# Fitting a minibinder to the strand edge of a GIY-YIG protein

An exposed strand poses a double chemical problem: its backbone needs hydrogen-bond partners in the proper register, while the side chains around it call for a mix of nonpolar cover and complementary charge. An 87-residue minibinder faced such a site on a GIY-YIG domain-containing protein from the grass family, Poaceae. All structures and binding effects described here are predictions, however plausible, and none was measured.

Target sequence: MTLTAAFRAAKIPRALPPKRGEAAASGDPSAGAAKGKAPPPWCVYLISSSRIPRTYVGVTTDFPRRLRQHNGELKGGAKAASAGRPWNLACLVEGFVSKSEACEFESKWKNISRKMSRKRTEPSVESVLQHRQAALSKVETSMDCIHLQIKWHSS

Starting binder: SIYIGFETLVEMLGNADKMSEEEMKNIFEEYLRSKGYSDFTIRIKKLGSKVWFKAEGLNPYIKYIKLIVDRKTGEVELIITYKFPNQ

Co-folded model of the target and the binder:
């Protein structure tokens, strides 16, 4: 079950008619305007271990590749990640306007997570994710995050 | 009021390049009221050609709904973020 639903559409002034020919369900899912080759934007991610009740927050411009690195499919993963493999995406934050903004967000999320009181219950994947989620809510009140896309994923 | 779907919301925002933020906010409010919400608050942010509208206070299951409108491209995006159980 996803914790986020997103709907997109674009109304582009007509300069050219829609391409005729491919009738079918006009299934081209609004192939967005040619975006050009802009550098990939920065994102902040939260991953959770499938084996132990641990999470990891990081920042990258290529999350799919970064996840493969943490999972040992590519070189360059964090050494601490090997014990918790396989890792799954729990939350992805996008829309940062600069690396500096993304790094500030990552740092605040980590710091607030570390400083917040923890419940005295048994650690579980659910409890460690709930802790990170509560910390993220505090980040949202301490930074202007309206322009950020915060997408939670089920594992 | 009359139910307003996402496609109708996009049509109502079809001239976003010529709309004030207040006009777009009023359209978003109308959309939310058509879904049965009544006591929400909306925060607005502009950055470049995009305007974000973030609605909170909708119901116990929704954390917020964002409407993002790009005045330059005409792109409209609606994002619904739900609360985790037991939050």
């Amino acid at each position: 079950m996803t914790l986020t639903a997103a709907f997109r559409a674009a109304k582009i002034p007509r300069a050219l008619p829609p391409k005729r020919g491919e009738a079918a369900a006009s299934g081209d899912p609004s192939a967005g305007a040619a975006k050009g080759k802009a550098p990939p934007p920065w994102c902040v991610y939260l991953i959770s271990s499938s084996r132990i009740p641990r999470t990891y927050v990081g920042v990258t411009t290529d999350f799919p590749r970064r996840l493969r690195q943490h999972n040992g499919e590519l070189k360059g993963g964090a050494k601490a990640a090997s014990a918790g493999r396989p890792w799954n995406l729990a939350c992805l934050v996008e829309g940062f306007v600069s690396k500096s903004e993304a790094c500030e967000f990552e740092s605040k999320w980590k710091n607030i997570s570390r400083k917040m009181s923890r419940k005295r219950t048994e650690p579980s994947v659910e409890s460690v994710l709930q802790h990170r989620q509560a910390a993220l809510s505090k980040v949202e009140t301490s930074m202007d995050c309206i322009h950020l896309q915060i997408k939670w994923h089920s594992s | 009021s009359i139910y307003i779907g996402f496609e109708t919301l996009v049509e109502m925002l079809g001239n976003a390049d010529k709309m004030s933020e207040e006009e777009m906010k009023n359209i978003f409010e109308e959309y939310l009221r058509s879904k049965g919400y009544s006591d929400f608050t909306i925060r607005i942010k502009k950055l470049g050609s995009k305007v974000w509208f973030k609605a909170e206070g909708l119901n116990p299951y929704i954390k917020y709904i964002k409407l993002i409108v790009d005045r330059k491209t005409g792109e409209v995006e609606l994002i619904i973020t739900y609360k985790f159980p037991n939050q």

In the starting model, the binder's fourth strand paired with the backbone of target L3, A5, F7 and A9, and its first helix lay against target F7, R8 and A9. Its other strands met a target loop containing D144, I146 and H147. Each variant was made from, and compared with, the best design so far, called the working design. Mutated positions always belong to the binder.

## The loop beyond the pairing strand

Changing F to L at position 84 was computed to be favorable. The phenylalanine had rested against target Q133 and W152, and leucine kept both neighbors while also reaching target L3. A branched aliphatic group may have fitted this corner more easily than a flat ring. This variant became the working design.

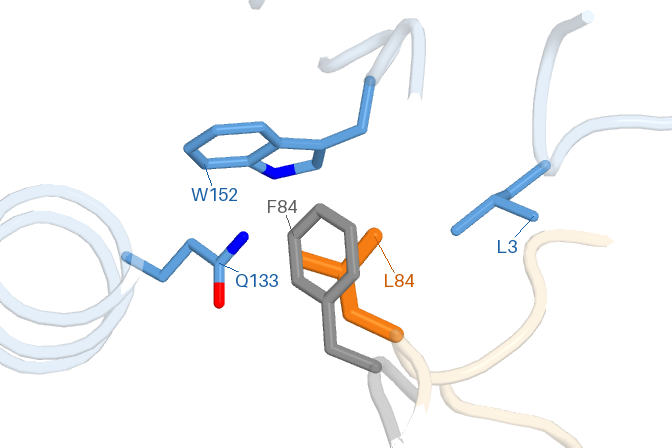
F to L at position 84 beside target L3, Q133 and W152, with the old side chain in gray, the new one in orange and target residues in blue. Only one of the repeated predictions is pictured each time, with dashes for its possible hydrogen bonds; a bond that most other predictions lack is treated as absent in the text.

## Across the binder's sheet

R to P at position 43, in the first strand, was computed to be strongly unfavorable. Arginine had lain against target I146, whereas the variant could not be placed reliably on the target. Proline lacks an amide hydrogen and restricts the backbone, so it may have distorted the strand as well as removing a contact. The working design kept R43.

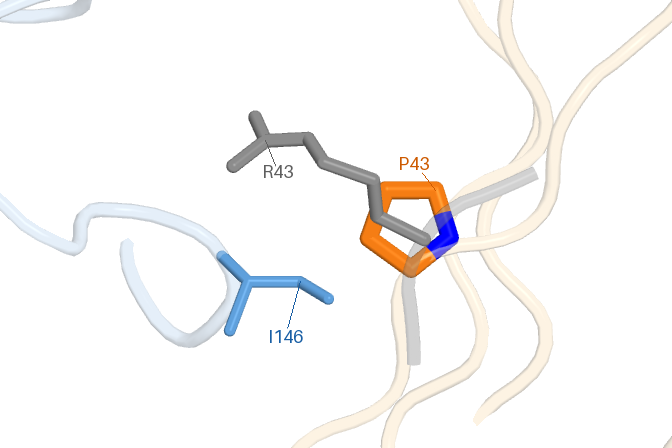
R to P at position 43, shown with target I146.

A fourth-strand variant combined L to N at position 78, T to N at position 81 and Y to L at position 82. It was computed to be unfavorable and was set aside. Binder L78 and Y82 had made backbone hydrogen bonds and packing contacts with target F7 and L3, respectively, while binder T81 only grazed target L3 and T4. Afterward the binder moved, and none of the new residues held a lasting contact. Lost strand pairing probably mattered, though no single mutation could be blamed.

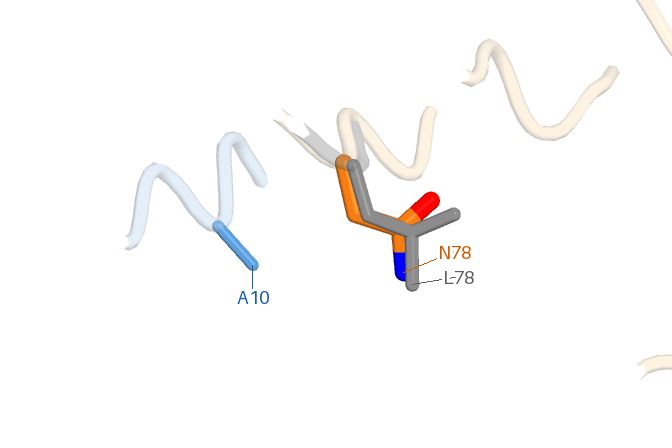
L to N at position 78 near target A10, with the old binder superimposed on the new pose.

## The face toward the target's I146 loop

N to D at position 15, M to L at position 24 and W to F at position 52 were together computed to be favorable, and all were carried forward. Helical positions 15 and 24 had no persistent target contact before or after. In the second strand, F52 covered target I146 and H147 as tryptophan had, but with a smaller ring. The binder shifted, its first helix trading contacts with target F7 and A9 for others with A10 and I12. This variant alone could not show which mutation helped.

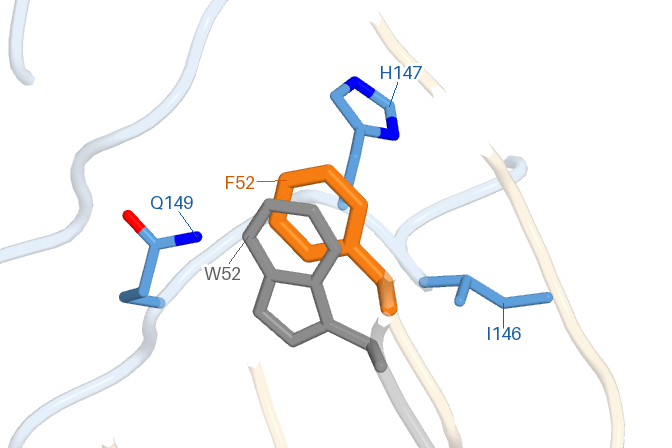
W to F at position 52, with target I146, H147 and Q149.

I to T at position 44 was computed to be strongly favorable and joined the working design. Neither side chain at this first-strand position engaged the target steadily, so direct contacts did not explain the gain. Elsewhere, binder F6 and V10 returned to target F7 and A9, and binder E75 met target R8. Threonine retains the beta branching that suits strands, and its smaller size may have let the fold settle differently.

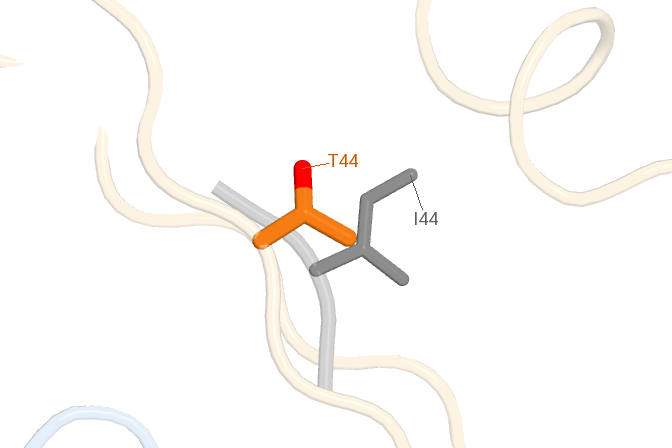
I to T at position 44, with no target residue near enough to draw.

The reversal of F to W at position 52 was computed to be strongly unfavorable, so F52 stayed. Both rings touched target I146 and H147, but with tryptophan, binder Y64 lost its packing against target E140 and binder E75 its packing against target R8. Binder K66 also moved a hydrogen bond from the backbone of target C145 to that of I146. This single mutation isolated a preference for phenylalanine in the working design, perhaps because the bulkier indole altered how the sheet sat.

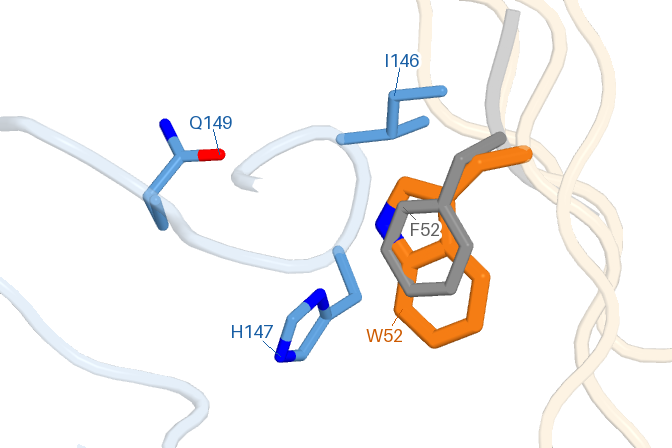
F to W at position 52, with target I146, H147 and Q149.

Combining R to I at position 43, F to D at position 52 and K to R at position 66 was computed to be strongly unfavorable. The original residues had all touched target I146, and binder K66 had hydrogen-bonded to the backbone of target C145 and L148. The variant yielded no dependable bound arrangement and was dropped. A carboxylate beside nonpolar I146 could be costly, but its effect was not separated from the others.

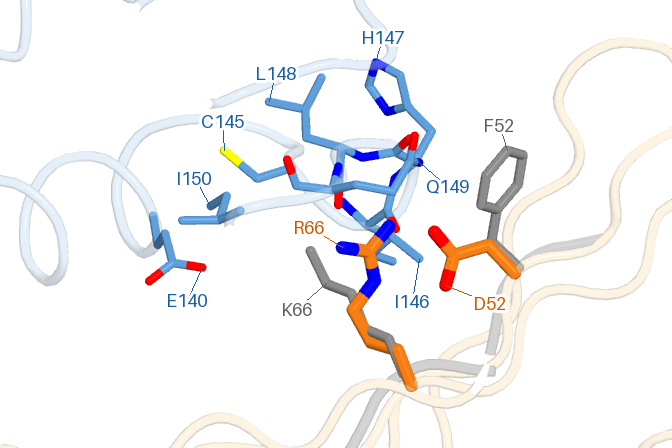
K to R at position 66 and F to D at position 52, overlaid on the earlier design's pose near target E140 and C145 through I150.

## The pairing strand and its neighboring helix

A variant with K to E at position 72, V to I at position 76 and Y to D at position 82 was computed to be strongly unfavorable and was not kept. Loop position 72 remained without a stable contact, and binder I76 and D82 preserved the backbone bonds to target A9 and L3. However, aspartate lost tyrosine's packing against L3, and binder K63 and Y64 lost hydrogen bonds to target S137 and E140. Backbone pairing alone was apparently not enough.

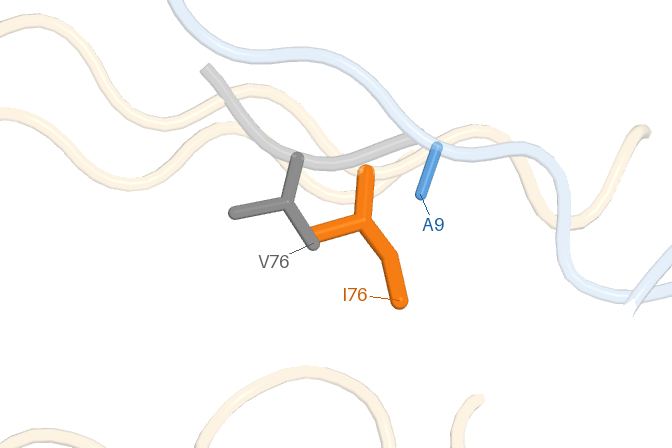
V to I at position 76, beside target A9.

I to L at position 2, in the first helix, was computed to be roughly neutral. Isoleucine had touched target F7 and leucine did not do so consistently, suggesting that this contact contributed little. The working design retained I2.

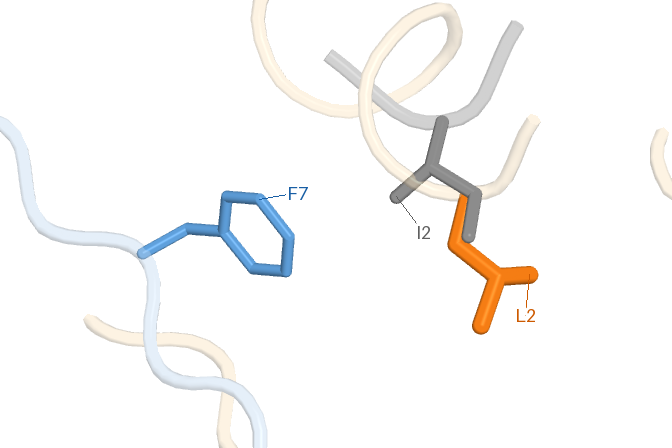
I to L at position 2, shown with target F7.

For L to P at position 78, the effect was computed to be strongly unfavorable. Leucine's backbone bond to target F7 disappeared, the binder moved, and its first helix lost contacts with target F7, R8 and A9. Binder I68 newly reached target Q149. Proline cannot donate a backbone hydrogen bond, although the earlier asparagine-containing variant had also lost this pairing, hinting that leucine itself helped position the strand. L78 was kept.

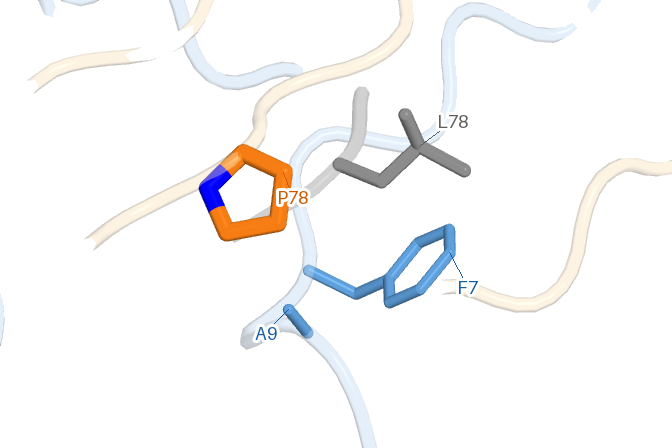
L to P at position 78, with target F7 and A9.

Together, T to I at position 73, T to Y at position 81 and K to V at position 83 were computed to be strongly unfavorable and were discarded. Binder I73 gained a backbone hydrogen bond to target K11, and Y81 exchanged threonine's contact with target T4 for contacts with A5 and I150. Position 83 still only brushed the target's N terminus. Meanwhile the binder shifted, and its F6, V10 and Y64 lost packing against target F7, A9 and E140. The new contacts seemingly did not repay those displaced.

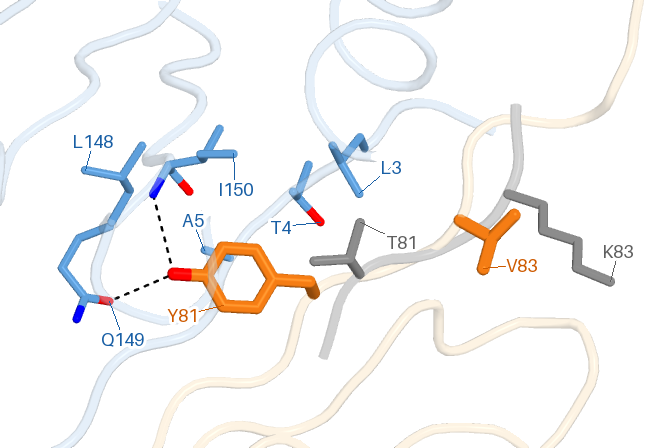
T to Y at position 81 and K to V at position 83, with target L3 through A5 and L148 through I150.

Y to F at position 82, which removes only a hydroxyl, was computed to be unfavorable, and tyrosine remained. Both residues paired with the backbone of target L3 and leaned against it, so local contacts did not account for the difference. Farther away, binder I4 gained contact with target F7, while binder Y64 and E75 lost packing against target E140 and A10.

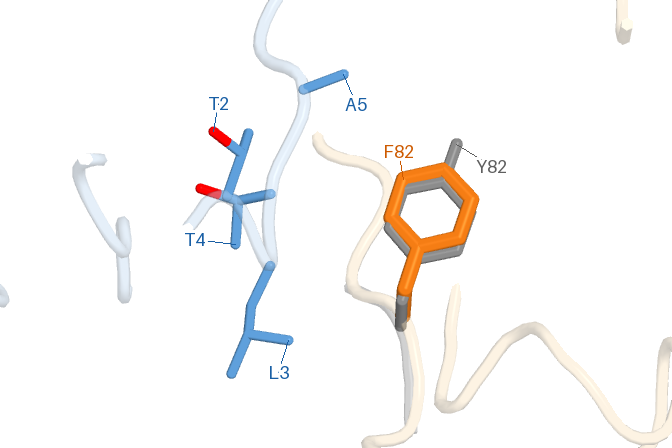
Y to F at position 82, alongside target T2 through A5.

## The sheet near target E140

R to D at position 43, Y to D at position 64 and K to R at position 66 were jointly computed to be unfavorable, leaving the working design unchanged. Binder D43 still touched target I146. Binder R66 kept the bonds to the backbone of target C145 and L148 and added a salt bridge to E140, but gave up packing against I146. Where binder Y64 had hydrogen-bonded to and rested on target E140, aspartate brought a like charge close. That repulsion may have outweighed the new salt bridge, though the mutations were not tested separately.

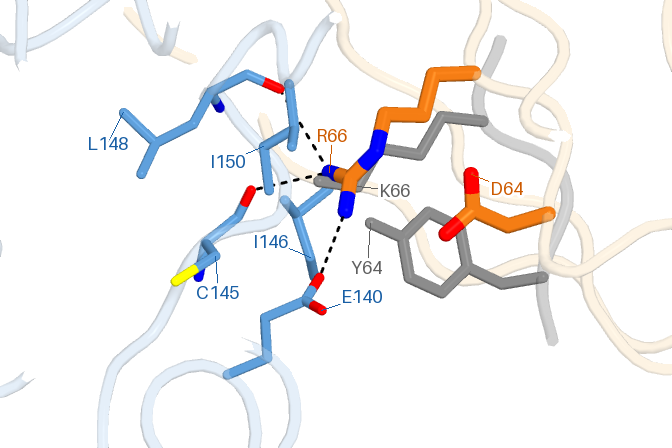
K to R at position 66 and Y to D at position 64, with target E140, C145, I146, L148 and I150.

## From the connecting loop into the pairing strand

K to V at position 72 was computed to be essentially neutral and was not adopted. Neither residue held on to the target from this loop, which may explain the tolerance, although binder E75 lost its contact with target A10.

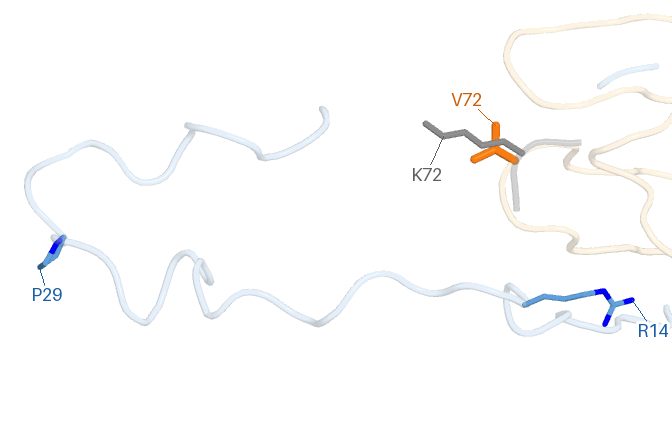
K to V at position 72, shown with target R14 and P29.

Replacing a fourth-strand residue, L to V at position 78, was computed to be strongly unfavorable. The backbone bond to target F7 was lost, and in the shifted complex valine merely skimmed target A10. Binder F6 also came away from target R8 and A9. Valine normally suits strands, so strand propensity could not explain every loss at this position. More likely, leucine's length and shape supported the pairing geometry, and it stayed.

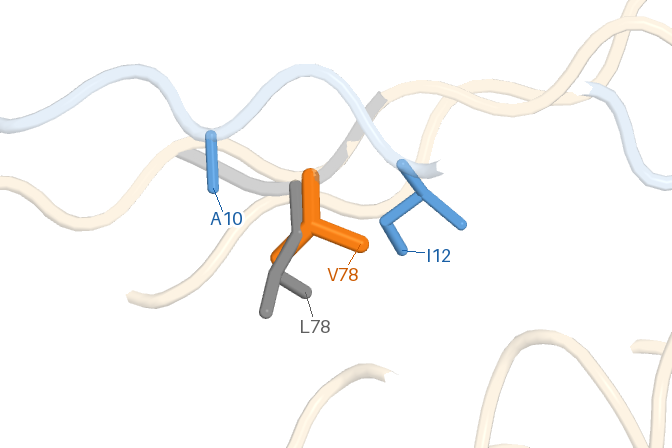
L to V at position 78 near target A10 and I12, with the old binder superimposed on the new pose.

## The whole interface

The best design carried N to D at position 15, M to L at position 24, I to T at position 44, W to F at position 52 and F to L at position 84. Relative to the start, this set was computed to be strongly favorable, and the interface was modelled with confidence.

Final binder: SIYIGFETLVEMLGDADKMSEEELKNIFEEYLRSKGYSDFTIRTKKLGSKVFFKAEGLNPYIKYIKLIVDRKTGEVELIITYKLPNQ

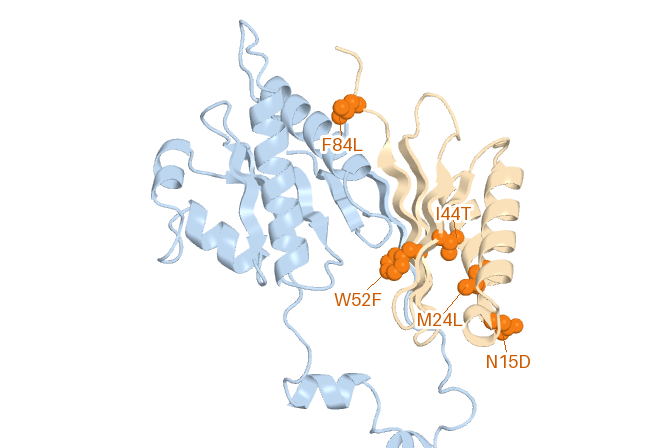
The final complex, with the target in pale blue, the binder in pale orange and side chains that differ from the start as orange spheres.

The predictions favored a binder whose positions 76, 78, 80 and 82 paired with the backbone of target A9, F7, A5 and L3, with leucine at 78, tyrosine at 82 and leucine just beyond at 84. Nonpolar binder F6 and V10 covered that target strand, and acidic E75 and E77 complemented target R8. Around target I146 and H147, the preferred binder offered phenylalanine at 52 among the long side chains of R43, K45, K54 and K66, with threonine at 44 helping indirectly. Binder K45 met target D144, while binder K63 and Y64 supplied positive charge and a hydrogen bond to target E140.

The predictions argued against proline at binder positions 43 and 78, valine at 78, tryptophan at 52 and phenylalanine at 82. Less certainly, since the evidence came from combined mutations, they disfavored aspartate facing target I146, E140 or L3, and new contacts gained at the expense of the established ones.